An acidic protein surface interspersed with nonpolar side chains poses a chemical problem: a binder must cover the oily patches without stranding charges or backbone polar groups away from water. The target here is a DUF1292 domain-containing protein from Tissierellia, and its partner is a 71-residue minibinder. All structures and effects on binding are computed, and none has been tested by experiment.

Target sequence: MPEKHIFYDALGNEIEFVVKAKFNFDDQEYVALLPAKEIDALTYILKIEMNDDGEEVLVHVDDEELEEATDIYEEIIKNHLQ

Starting binder: MERALQISKSTVEPLRRFARREGIPARFVEKRGRYYAVVEGSEDEALRKFLLLMEFLMENGLEFQLHTHPQ

Modelled complex:
């Protein structure tokens, strides 16, 4: 089963997501996340980066980059269907 | 409880407009050059509001971040 992971808001509160996939493209690391408590939520594709404070964060992916990342994610999902 | 989504300066007005349009009470805060949208309610209400804001930002390619470790 997909494993749940905890991420944090700016106040340190926990937010639980299911990690659907983790992949690299063009030297950027992406994760595809589904909110654990939202049955009908869409999959969120975010980018893993280090912010100015040296902290590992998940950030938005702009529209052009998201299109490419989504194509990769869909290929991953297609290849893992059994 | 309160939940805060860290956003960029350029994201503040689009998100404020969205929150106002959807009737989501949100407070916008600037501290030390960083910007935040703050929502509140019960544990479930605050989470739902937070995710609604984040979904809007995702759908519109607007800047925000989450932390992978507690702050």
């Amino acid at each position: 089963m997909p494993e749940k992971h905890i991420f944090y808001d700016a106040l340190g509160n926990e937010i639980e997501f299911v990690v659907k996939a983790k992949f690299n493209f063009d030297d950027q690391e992406y994760v595809a996340l589904l909110p654990a408590k939202e049955i009908d939520a869409l999959t969120y594709i975010l980018k893993i980066e280090m912010n100015d404070d040296g902290e590992e964060v998940l950030v938005h992916v702009d529209d052009e980059e998201l299109e490419e990342a989504t194509d990769i994610y869909e290929e991953i999902i297609k290849n893992h269907l059994q | 409880m309160e939940r805060a989504l860290q956003i960029s300066k350029s994201t503040v007005e689009p998100l404020r407009r969205f929150a106002r349009r959807e009737g989501i009470p949100a407070r916008f805060v600037e501290k030390r050059g960083r910007y935040y949208a703050v929502v509140e309610g019960s544990e479930d209400e605050a989470l739902r509001k937070f995710l609604l804001l984040m979904e809007f930002l995702m759908e519109n390619g607007l800047e925000f971040q989450l932390h992978t470790h507690p702050q």

Each design makes substitutions in the template, the best binder so far. Substituted positions always belong to the binder, and the residues they touch to the target.

The first design combines A4V in strand 1 with M54E and E55L in helix 2. Binder Ala4 hydrogen-bonds to target Asp9 and Ala10, Met54 rests against Phe17 and Tyr44, and Glu55 grazes Leu42 and Tyr44. The design ranks far worse, and no reliable bound arrangement emerges. Placing a carboxylate against two aromatic rings is a plausible cause, though no substitution is isolated.

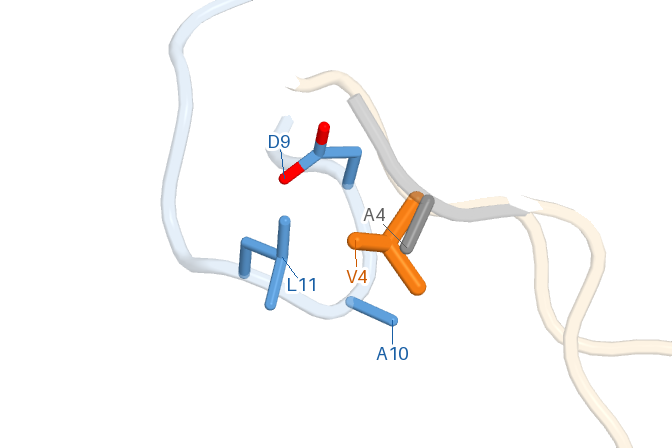
A4V overlaid on the template's pose near target Asp9, Ala10 and Leu11, with the old side chain gray, the new orange and target residues blue. Dashes in these pictures mark polar contacts in a single prediction; the discussion ignores those that don't recur across predictions.

In strand 4, Q65E and H67Y replace two residues lying against target Val57; His67 also hydrogen-bonds to target Glu55. The ranking is essentially unchanged. Glu65 bonds to Asn51, while Tyr67 gives up target Glu55 and spreads over Tyr8, Asp9 and Ala10, perhaps an even exchange.

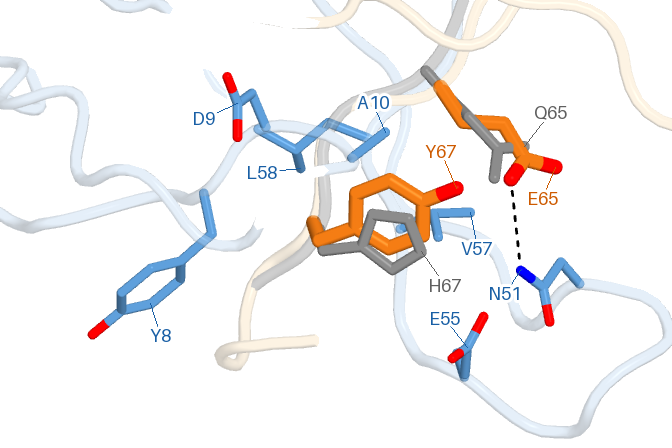
H67Y and Q65E with target Tyr8, Ala10, Asn51, Glu55 and Val57.

E55R and M58Q alter helix 2, where Glu55 skims target Leu42 and Met58 meets Tyr44 and Leu46. The prediction is a tie. Arg55 settles against Leu42, but Gln58 keeps only Tyr44, so gain and loss may cancel.

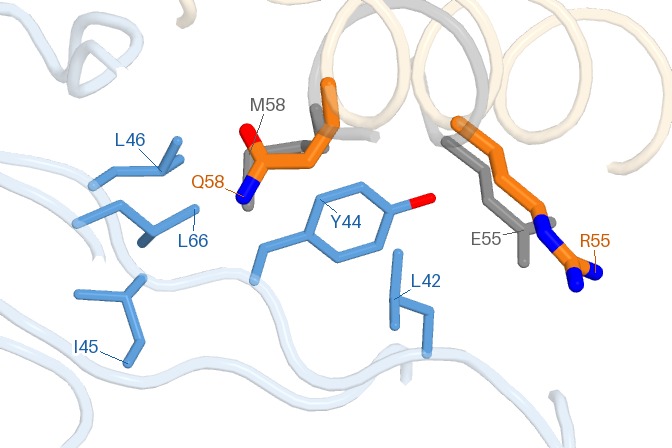
M58Q and E55R beside target Leu42, Tyr44 and Leu46.

M58Q is next paired with L47I, whose original leucine leans on target Lys37. This design also ranks level. Ile47 meets Ile15 instead, and Gln58 hydrogen-bonds to the Ile45 backbone, possibly compensating for lost nonpolar contact.

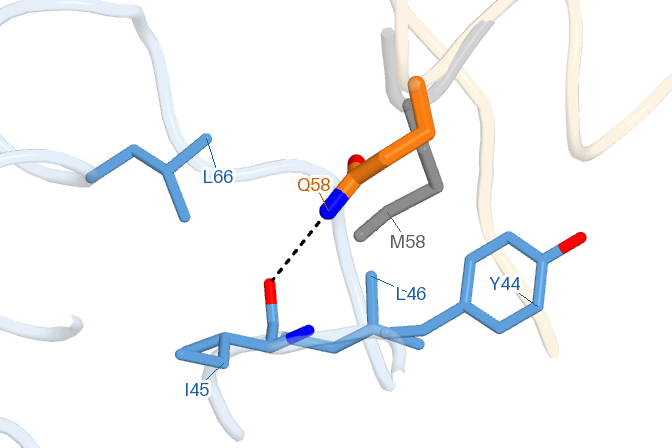
M58Q with target Tyr44, Ile45 and Leu46.

Q6W changes a strand 1 residue that brushes target Ala10, and L51F a helix residue resting on Pro35. Predicted binding hardly moves. Trp6 stays peripheral, while Phe51 adds Ile15, Phe17, Glu38 and Tyr44. Binder Met54 loses Phe17, suggesting that the ring partly takes over its neighbor's role.

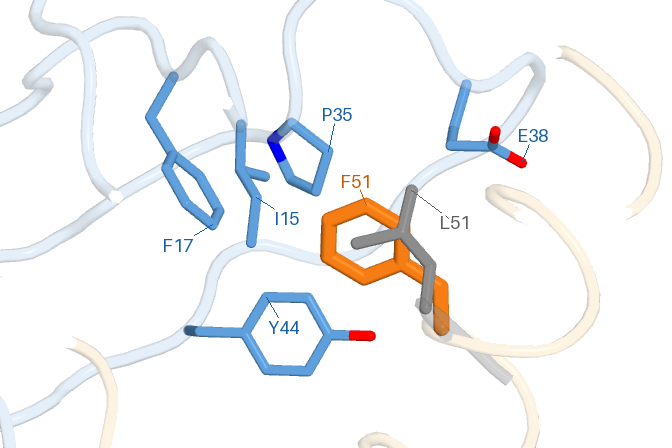
L51F among target Ile15, Phe17, Pro35, Glu38 and Tyr44.

E59D and G61L fall in helix 2 and the following loop, where Glu59 only skirts target Leu42 and Gly61 skirts His60, Val61 and Asp63. The pair underperforms severely in silico, with no dependable placement on the target. Such faint contacts cannot explain this; the loop may need glycine's flexibility, or aspartate may destabilize the helix.

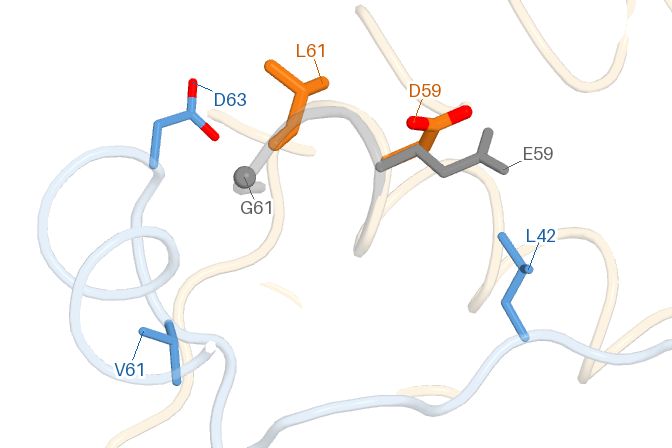
E59D and G61L overlaid on the template's pose near target Leu42, Val61 and Asp63.

Y36R and F64D exchange aromatics for charges. Tyr36 in strand 3 touches target Ala10; loop residue Phe64 covers Leu46 and pairs its backbone with His60. The design comes out far behind in the prediction. The binder shifts, and although Arg36 bonds to the Ala10 backbone, Asp64 merely grazes Val59. Aspartate is probably a poor cover for a leucine on an acidic surface.

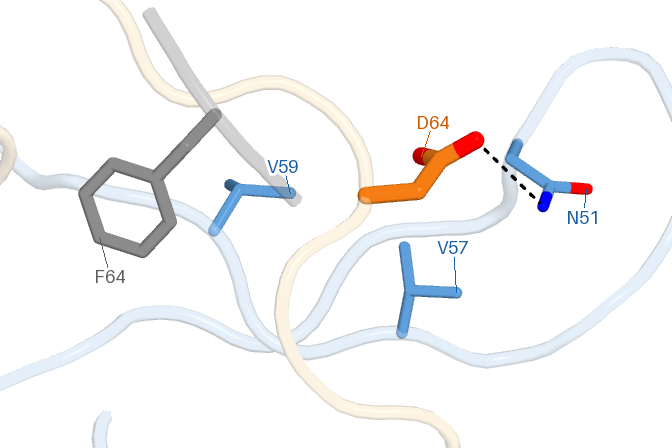
F64D near target Asn51, Val57 and Val59, with the old binder overlaid on the new pose.

A4G removes a methyl group beside target Leu11, while Q65H replaces the glutamine on Val57. Together they are predicted to weaken binding. Gly4 keeps its backbone bond to Ala10 but loses Asp9 and Leu11, and binder His65 and His67 both lack the Val57 contact. Looser packing in either strand could be responsible.

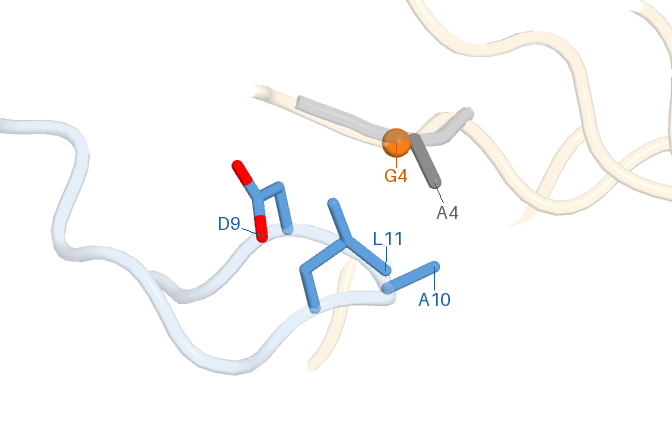
A4G with target Asp9, Ala10 and Leu11.

L62R and E63D modify the loop by target His60, which Leu62 brushes and Glu63 lies against. The design ranks about even with the template. Asp63 hydrogen-bonds to His60 and Arg62 remains marginal; a bond at the rim may offer little over bonding to water.

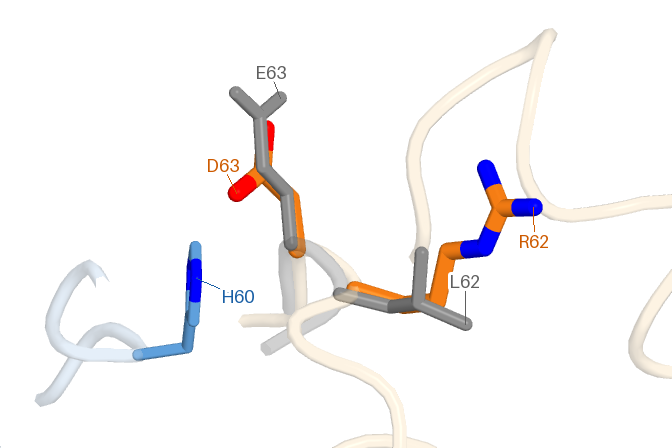
E63D and L62R beside target His60.

Q6W returns with L62I, at positions that lightly touch target Ala10 and His60. The result is inferior by the score. Both contacts stay slight, but binder Met54 loses Phe17, and His67 loses packing against target Glu55 and Val57. The cost may be indirect, and Trp6 was tolerated earlier in different company.

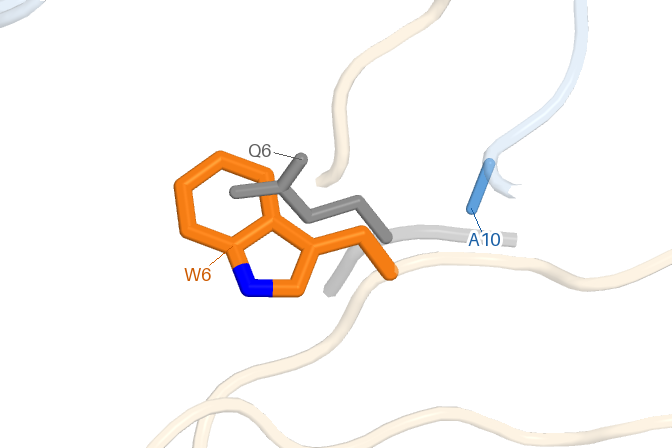
Q6W near target Ala10.

L47G, L66Y and Q71R come together. Leu47 touches target Lys37, Leu66 in strand 4 nestles against Phe17 and Leu58, and terminal Gln71 grazes target Glu55. This design ranks far worse and yields no trustworthy complex. Tyrosine may crowd a nonpolar site, while glycine may loosen helix 2.

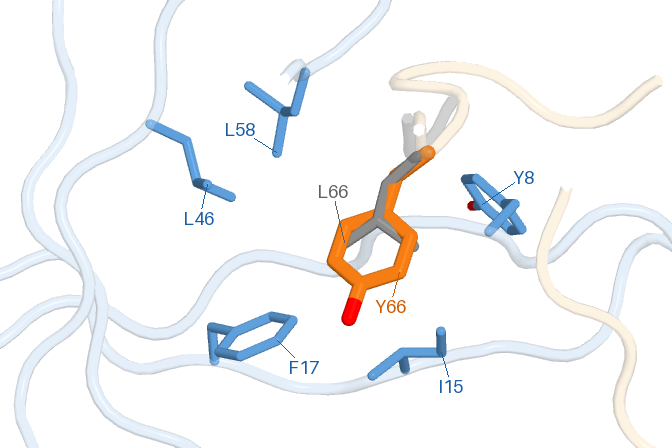
L66Y with target Tyr8, Ile15, Phe17, Leu46 and Leu58.

Still on the starting binder, E55K and H67F revisit the glutamate near target Leu42 and the histidine on target Glu55 and Val57. The design outperforms the template in silico and replaces it. Lys55 forms a salt bridge with Asp40, and Phe67 covers Tyr8, Asp9, Ala10 and Val57; binder Asp44 also pairs with Lys37. Charge complementarity and nonpolar burial may both help. However, designs with Arg55 or the similarly placed Tyr67 only tied, so neither a positive charge nor a ring guarantees a gain.

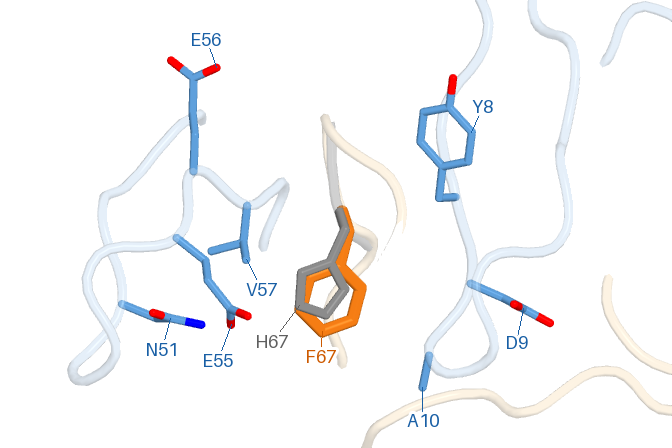
H67F with target Tyr8, Asp9, Ala10, Glu55 and Val57.

On this template, R48K replaces a helix arginine touching target Ile39, and P70A a tail proline on Tyr8. No clear difference is predicted. Ala70 retains Tyr8, and Lys48 only brushes Glu38. Binder Lys55 loses its salt bridge, which suggests that this pairing is dispensable.

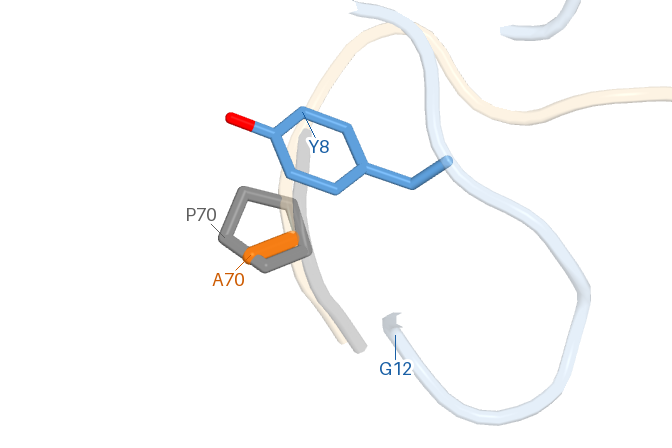
P70A beside target Tyr8 and Gly12.

M58Q, E59L and E63K follow. Met58 lies on target Tyr44 and Leu46, Glu59 has no stable partner, and Glu63 now just skims His60. The combination comes out ahead in the prediction and is carried forward. Gln58 and Leu59 both meet Leu42, and binder Lys55 and Phe64 gain contacts with Tyr44. Since M58Q appeared in two ties, the added leucine or the removal of two negative charges facing an acidic target seems the likelier source, though neither is isolated.

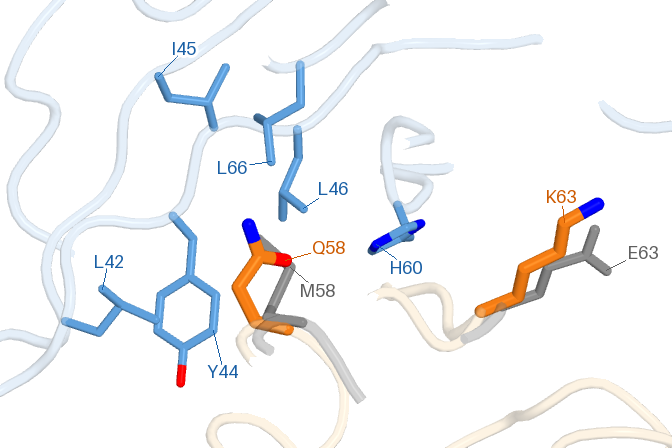
M58Q and E63K with target Leu42, Tyr44, Leu46 and His60.

L52Q and L57A replace two helix 2 leucines that make no persistent contact with the target. The design is superior by the score and becomes the template. Neither new residue engages the target, so contacts leave the gain unexplained; an effect on the binder's own fold is possible.

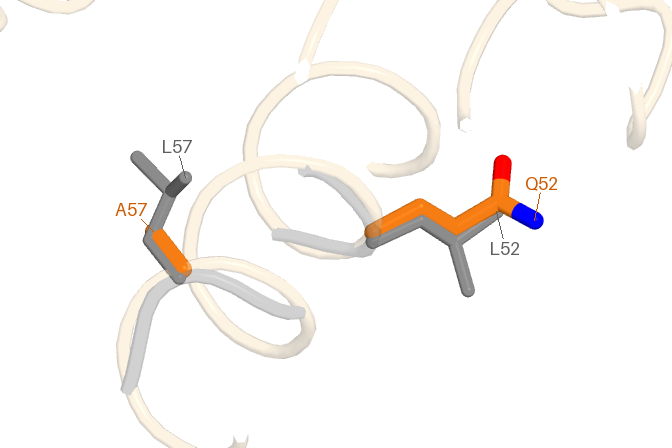
L57A and L52Q, with no target residue near enough to draw.

E2I and P70K act near the chain ends, where the Glu2 backbone bonds to target Asn13 and Pro70 rests on Tyr8. The ranking holds steady, and the template is retained. Ile2 adds Leu11 and Lys70 adds Gly12, contacts perhaps too peripheral to matter.

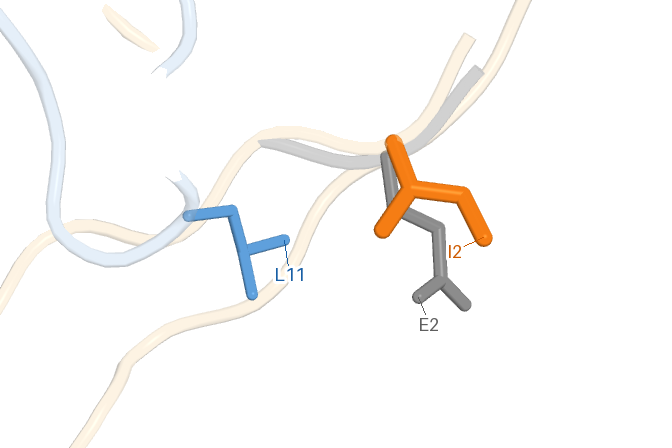
E2I beside target Leu11.

The best design overall carries L52Q, E55K, L57A, M58Q, E59L, E63K and H67F. It ranks far better than the starting binder, with a confidently predicted interface.

Final binder: MERALQISKSTVEPLRRFARREGIPARFVEKRGRYYAVVEGSEDEALRKFLQLMKFAQLNGLKFQLFTHPQ

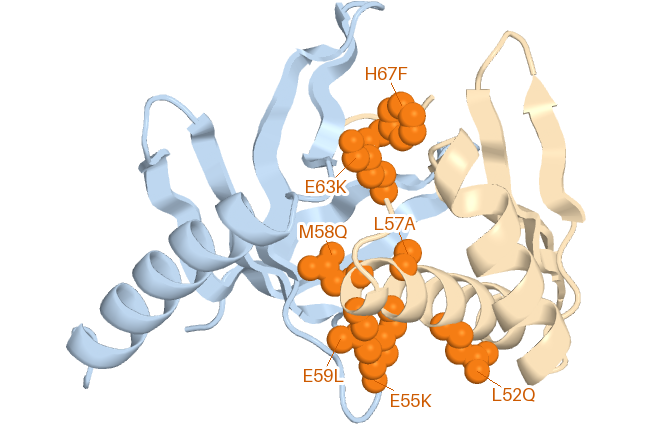
The final complex, with the target pale blue, the binder pale orange and side chains that differ from the start as orange spheres.

The predictions favor a binder that combines backbone pairing with nonpolar cover. Binder positions 4, 64, 66, 67 and 68 pair with the backbones of target Ala10, His60, Leu58, Tyr8 and Glu56, respectively. The preferred side chains are alanine at 4, methionine at 54 and leucine at 66 around target Phe17, and phenylalanine at 64 and 67. Near target Leu42 and Tyr44, the favored set is binder Lys55, Gln58 and Leu59, in a binder with fewer acidic residues overall.

The predictions discourage carboxylates at binder positions 54 and 64, glycine at 4 and 47, and added bulk at 61 and 66. Each warning is an inference, because every one of these substitutions was accompanied by others.